# Mutating a minibinder against Rickettsia prowazekii RP573

Target, the uncharacterized protein RP573 (possibly one domain of it): MLKTVLVSFINLICALSYADQTTQNPNLTSVASNVDVASNQSDDLLPAEAAVHFVQPWARPTINVQGKVSNSAMYFTLINTRNKSYQLVNISSDKIGGIEIHQTINDQGVNKMVKVDYPFLISGNINVDFKPGSRHIMLYDPKVDLNAGDEFQITFFFDDNTQKIVNVKVANDNPYNKIGN

Starting minibinder, 94 residues: MKIEFSLTFEISFKLEFEVRLKEYKIEEIKEGYLKLTNKKTGEVFLFEKKKEKSKYGNSYQLTVKSEDKKYIDKLEKYFIDKGFPVGYGFKIIN

The site combines target strands, which carry Tyr75, Glu100, Thr104, Asn111, Met113, His136 and Tyr140, with loops around Arg60 to Asn71 and Pro132. The binder's first helix lies against target Ile63 and Val65, its second helix reaches target Pro132, and its strands and loops cover the rest.

All structures and outcomes here are computed rather than measured, with each effect judged at the interface of a predicted complex. Each variant is compared with the baseline, the best design so far.

## 1. S54Y

Binder Ser54, in strand 4, hydrogen-bonds to target Glu100 and touches Tyr140. Replacing it with tyrosine is predicted to diminish binding.

The ring meets target His102 and Tyr140 and bonds to the Met113 backbone, but the serine's bond is gone, and binder Ser12 loses its bond to target Asn71. The extra bulk may shift how the binder sits. Ser54 stays.

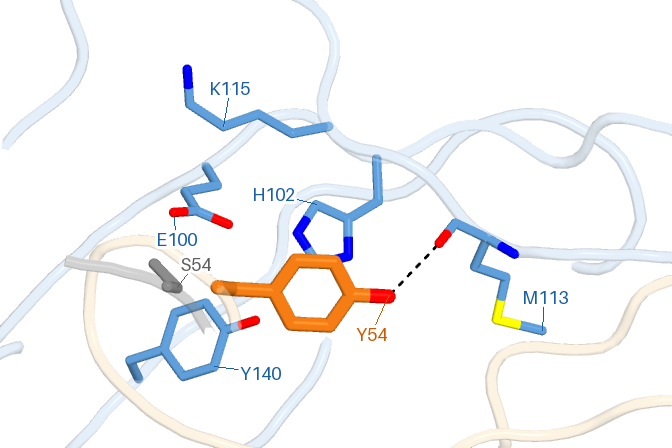
S54Y, with the old side chain in gray, the new one in orange, and target residues including Glu100, His102 and Tyr140 in blue. In every panel, a dashed line is a polar contact in that particular model; a bond that most other predictions lack is treated as absent in the text.

## 2. E76Y

Binder Glu76, in helix 2, has no persistent contact with the target. With tyrosine here, the modelled interface improves, and E76Y joins the baseline.

The tyrosine has no consistent target partner either. Elsewhere, binder Val19 gains contact with target Val65, while binder Phe84 loses its backbone bond to target Tyr75. These changes do not clearly explain the gain.

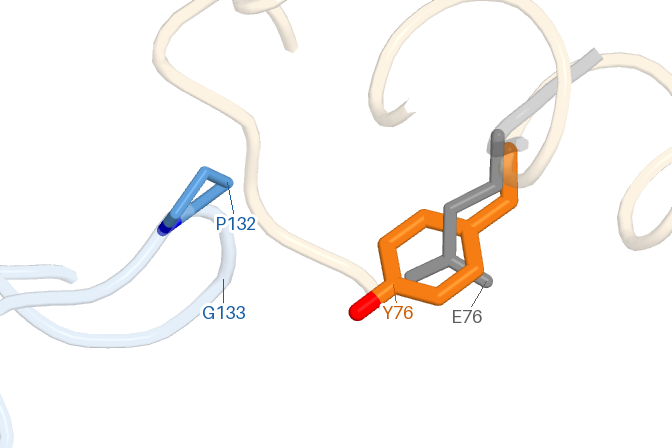
E76Y, shown with target Pro132 and Gly133.

## 3. G87Q

Binder Gly87, in strand 6, only grazes target Thr104, Asn111 and Met113. Glutamine leaves predicted binding essentially unchanged.

The new side chain lies against those residues and hydrogen-bonds to target Thr104 and the Ser134 backbone. However, binder Glu10 loses contact with target Met113 and His136, so gains and losses may cancel. The baseline keeps glycine.

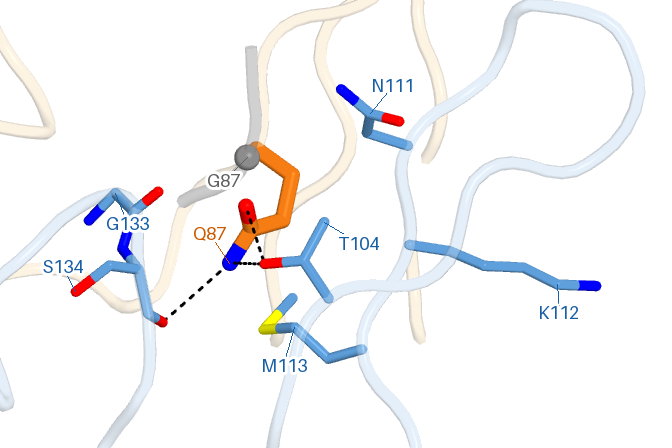
G87Q among target Thr104, Asn111, Met113 and Ser134.

## 4. E10D

Binder Glu10, in strand 1, rests against target Met113 and Met138 and hydrogen-bonds to His136. The predicted effect of shortening it to aspartate is negative.

Asp10 bonds to target His102 and His136 but no longer reaches Met138, and binder Ser12 loses its hold on target Ser70 and Asn71. The charge is the same, so glutamate's length probably matters. Glu10 is retained.

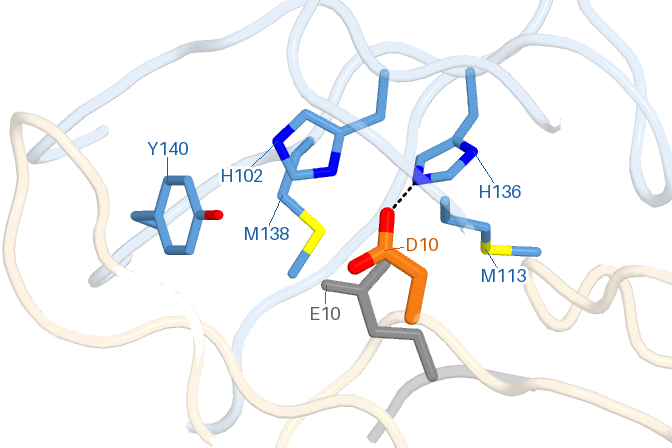
E10D beside target His102, Met113, His136 and Met138.

## 5. L15K and G87Q

Binder Leu15, in helix 1, contacts target Val65, while binder Gly87 sits at the edge of contact with target Thr104, Asn111 and Met113. The double mutant is inferior by the score and is dropped.

Lys15 still touches target Val65, but binder Val19 no longer does. Gln87 again bonds to target Thr104 and Ser134. Since G87Q alone is neutral on this baseline, the likely cause is the lysine, alone or in combination, placing charge beside a hydrophobic patch.

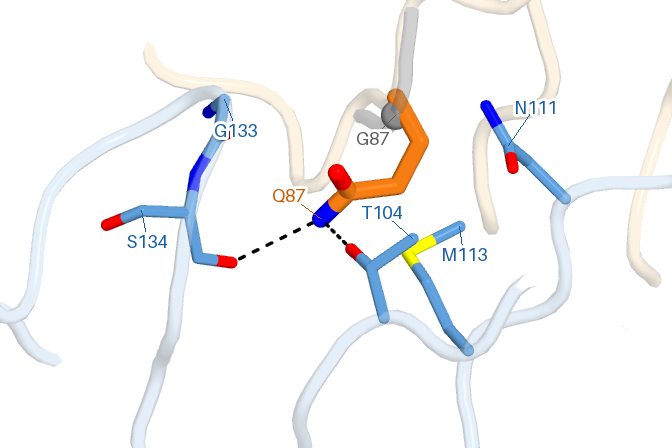
G87Q from this pair, with target Thr104, Met113 and Ser134.

## 6. F5H and Y71Q

Neither binder Phe5, in strand 1, nor binder Tyr71, in helix 2, consistently touches the target. Together the mutations are predicted to boost binding, and both are carried forward.

The new residues also make no lasting target contact, and the other contacts are unchanged. The interface offers no explanation, and neither mutation can be credited separately.

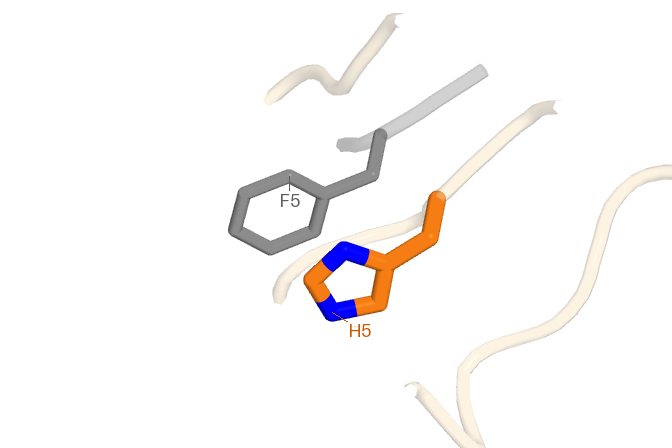
F5H, with no target residue near enough to draw.

## 7. P85D

Binder Pro85, in the loop before strand 6, nestles against target Ala73 and His136. Aspartate is predicted to destabilize the complex.

Asp85 hydrogen-bonds to target Tyr75 and the Gly133 backbone but gives up the proline's contacts. The salt bridge from binder Glu16 to target Arg60 also disappears. Proline, which stays, plausibly supplies a nonpolar fit and a loop rigidity that hydrogen bonds do not replace.

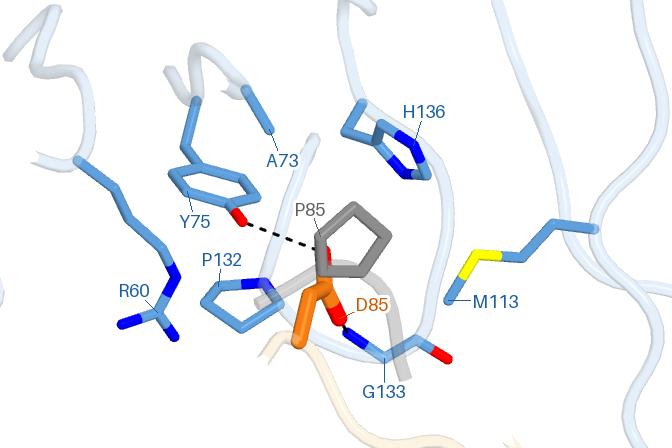
P85D with target Ala73, Tyr75, Gly133 and His136.

## 8. Q61E and Q71Y

Binder Gln61, in strand 5, touches target Met113 and hydrogen-bonds to its backbone. Binder Gln71, which reverts to tyrosine, has no regular target partner. The modelled interface deteriorates sharply, and the baseline stands.

Glu61 still bonds to the target Met113 backbone but loses the close packing, while Tyr71 remains out of steady contact. A charge at position 61 may be costly to shield from water, though the reversion also undoes part of variant 6 and could share the blame.

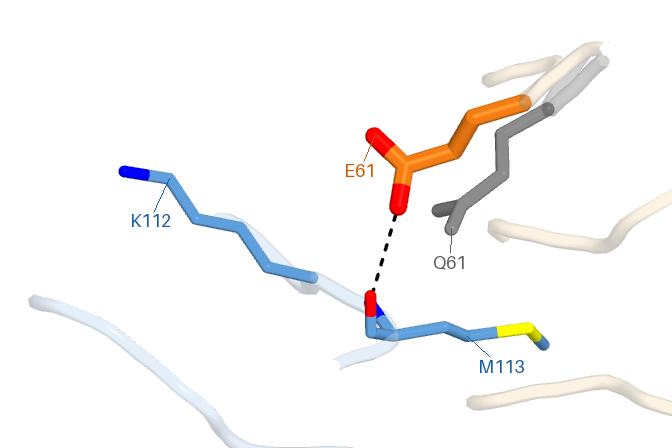
Q61E next to target Lys112 and Met113.

## 9. V19I and G87Q

Binder Val19, in helix 1, leans on target Ile63 and Val65, and binder Gly87 brushes target Thor104 and Asn111. The predicted effect is strongly negative, so neither mutation is kept.

Ile19 holds target Ile63 but loses Val65. Gln87 bonds to target Thor104 and Ser134, while binder Ser6 and Thr8 lose their bonds to the target backbone. G87Q's neutrality on an earlier baseline suggests that the larger isoleucine, or the pairing, disturbs the fit.

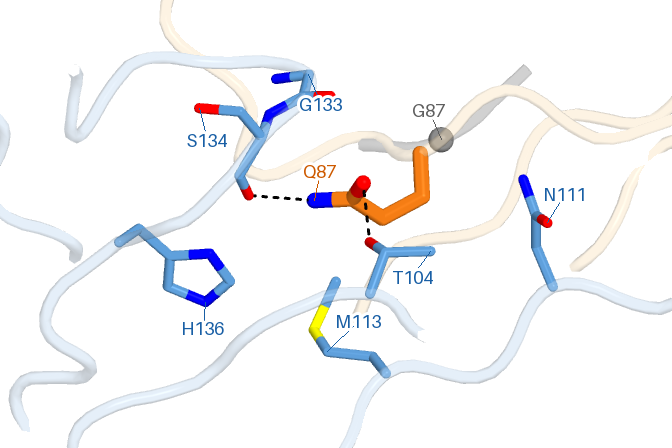
G87Q from this variant, with target Thr104, Met113, Gly133 and Ser134.

## 10. Y88F

Binder Tyr88, in strand 6, hydrogen-bonds to target Asn111 through its own backbone. By the score, phenylalanine is about level with the baseline.

The bond survives, as expected for one that does not involve the side chain. The hydroxyl appears dispensable, but removing it brings no clear benefit, and Tyr88 stays.

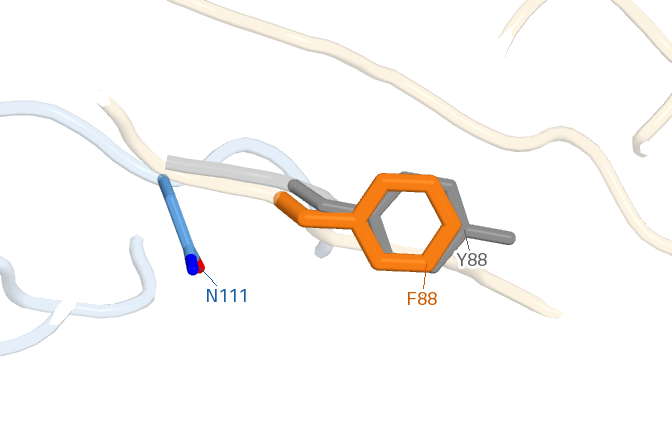
Y88F alongside target Asn111.

## 11. G87T

Binder Gly87 makes only glancing contact with target Thr104 and Asn111. The predicted effect of threonine is neutral.

Thr87 fits against both and hydrogen-bonds to target Thr104. Meanwhile, binder Glu10 loses target Met113 and binder Val86 loses target Pro132. As with glutamine, local gains seem to be offset elsewhere, and the mutation is not adopted.

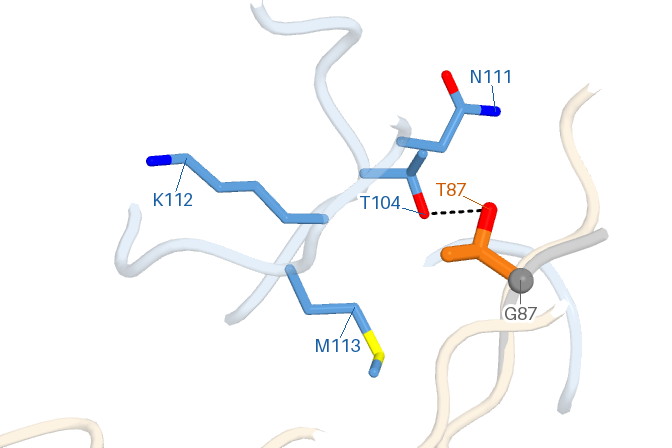
G87T with target Thr104, Asn111, Lys112 and Met113.

## 12. P85N

Binder Pro85, seated against target Ala73 and His136, becomes asparagine. This is predicted to diminish binding greatly, and proline remains.

Asn85 hydrogen-bonds to target Tyr75 and His136, yet binder Glu16 again loses its salt bridge to target Arg60. Asparagine is neutral, so charge cannot be the problem it shares with aspartate. Loss of the rigid, nonpolar ring is the likelier cause.

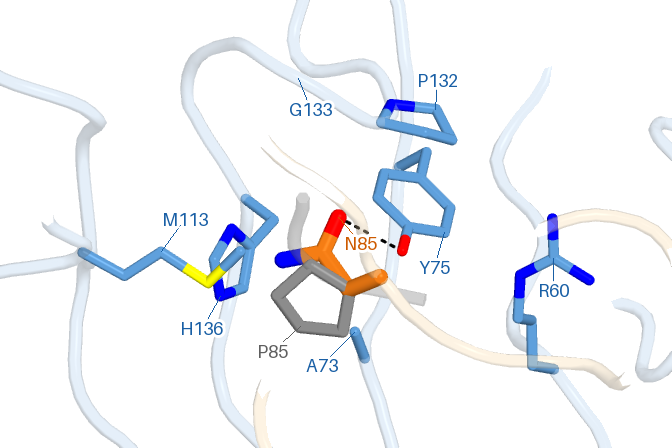
P85N with target Arg60, Ala73, Tyr75 and His136.

## 13. I80T

Binder Ile80, in helix 2, touches target Pro132. Threonine is predicted to stabilize the complex, and I80T enters the baseline.

Thr80 keeps that contact, and the backbone of binder Val86 gains a hydrogen bond to target Thr104, although some contacts elsewhere lapse. The smaller side chain may let strand 6 settle closer. The same bond appears in the neutral Y88F variant, however, so it is unlikely to be the whole explanation.

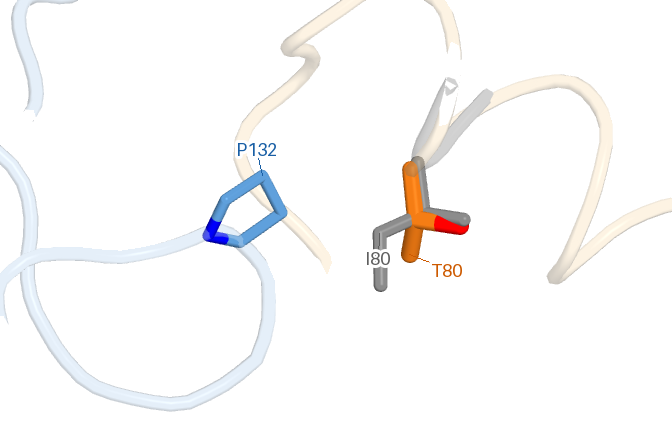
I80T beside target Pro132.

## 14. Y56P and T80I

Binder Tyr56, in a loop, lies across target Gly98, Glu100 and Tyr140. Binder Thr80, which returns to isoleucine, contacts target Pro132. The modelled interface deteriorates, and both mutations are set aside.

Pro56 touches target Tyr140 and Asp141 and makes a backbone bond to Asn71, but loses Gly98 and Glu100. Ile80 still meets target Pro132. Losing the aromatic surface may hurt, but reversing I80T could account for the decline by itself.

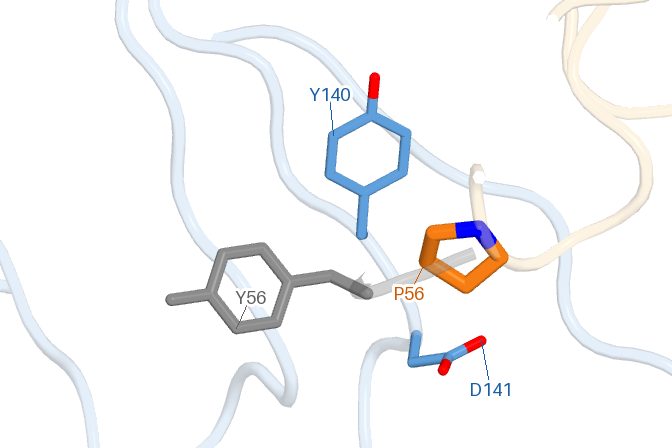
Y56P near target Tyr140 and Asp141, with the old binder overlaid on the new pose.

## 15. T63L and P85T

Binder Thr63, in strand 5, lacks a stable target contact, whereas binder Pro85 meets target Ala73, Met113 and His136. This variant is far inferior by the score and is discarded.

Leu63 only skims target Val110 and Asn111. Thr85 keeps target Ala73 and bonds to Tyr75, but loses Met113 and His136. The result fits the other proline replacements, although a contribution from T63L cannot be excluded.

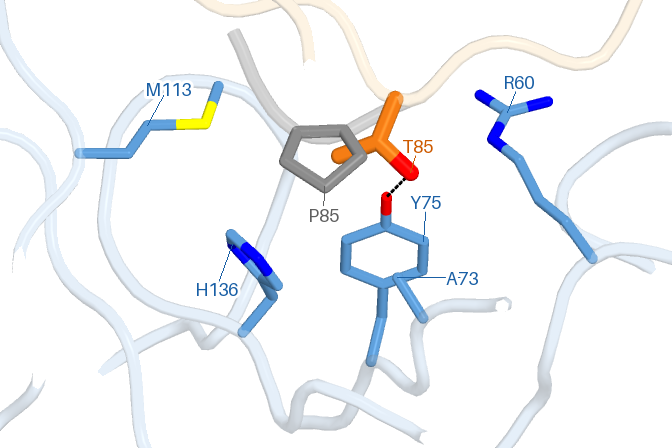
P85T among target Ala73, Tyr75, Met113 and His136.

## 16. G87N

Binder Gly87, in faint contact with target Thr104 and Asn111, becomes asparagine. The mutation is predicted to destabilize the complex severely, so glycine stays.

Asn87 hydrogen-bonds to both, but binder Thr8 loses its bond to the target Asn111 backbone and its contact with Met113. Since glutamine and threonine are tolerated on earlier baselines, size alone is an unlikely cause. Asparagine's particular geometry may compete with neighboring interactions.

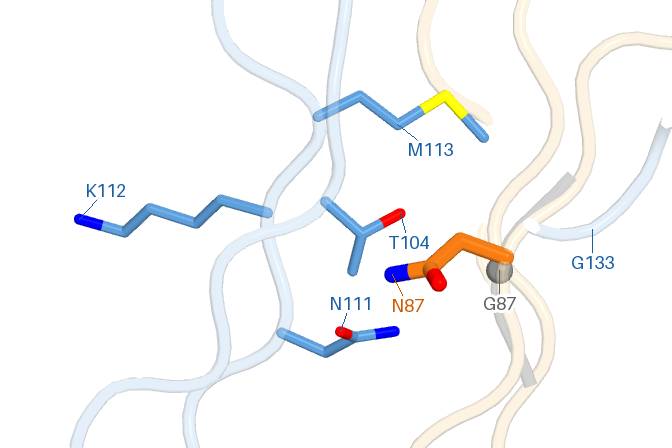
G87N with target Thr104, Asn111 and Met113.

## Final design

The best design is variant 13, which carries F5H, Y71Q, E76Y and I80T. It is far superior to the start by the score, and its interface is predicted with confidence.

Final sequence: MKIEHSLTFEISFKLEFEVRLKEYKIEEIKEGYLKLTNKKTGEVFLFEKKKEKSKYGNSYQLTVKSEDKKQIDKLYKYFTDKGFPVGYGFKIIN

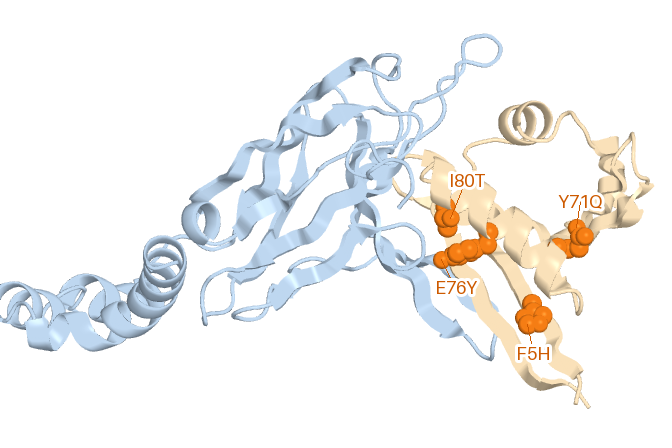
The final complex, with the target in pale blue, the binder in pale orange and the side chains that differ from the start as orange spheres.

## What this target wants from a binder

The predictions favor keeping binder Pro85 against target Ala73, Met113 and His136, a full-length glutamate at binder position 10 reaching target Met138, and a small hydrogen-bonding serine at 54 beside target Glu100. Paired mutations give weaker support for neutral Gln61 at target Met113, and for nonpolar Leu15 and Val19 at target Val65.

The final model also retains binder Phe13 at target Val65, binder Tyr56 at target Tyr140, and the salt bridge from binder Glu16 to target Arg60, though none is tested alone. Binder strand 6 bonds through its backbone to target Thor104, Gly109 and Asn111, with glycine sufficient at position 87 and either tyrosine or phenylalanine acceptable at 88.

The predicted gains come from the margins: a smaller threonine at binder position 80, and Tyr76 and the His5/Gln71 pair, which have no steady target contact. The predictions disfavor polar replacements for binder Pro85, asparagine at 87, aspartate at 10 and tyrosine at 54. Each forms new hydrogen bonds in the model while existing contacts are lost, so a new bond is best judged by what happens across the whole interface.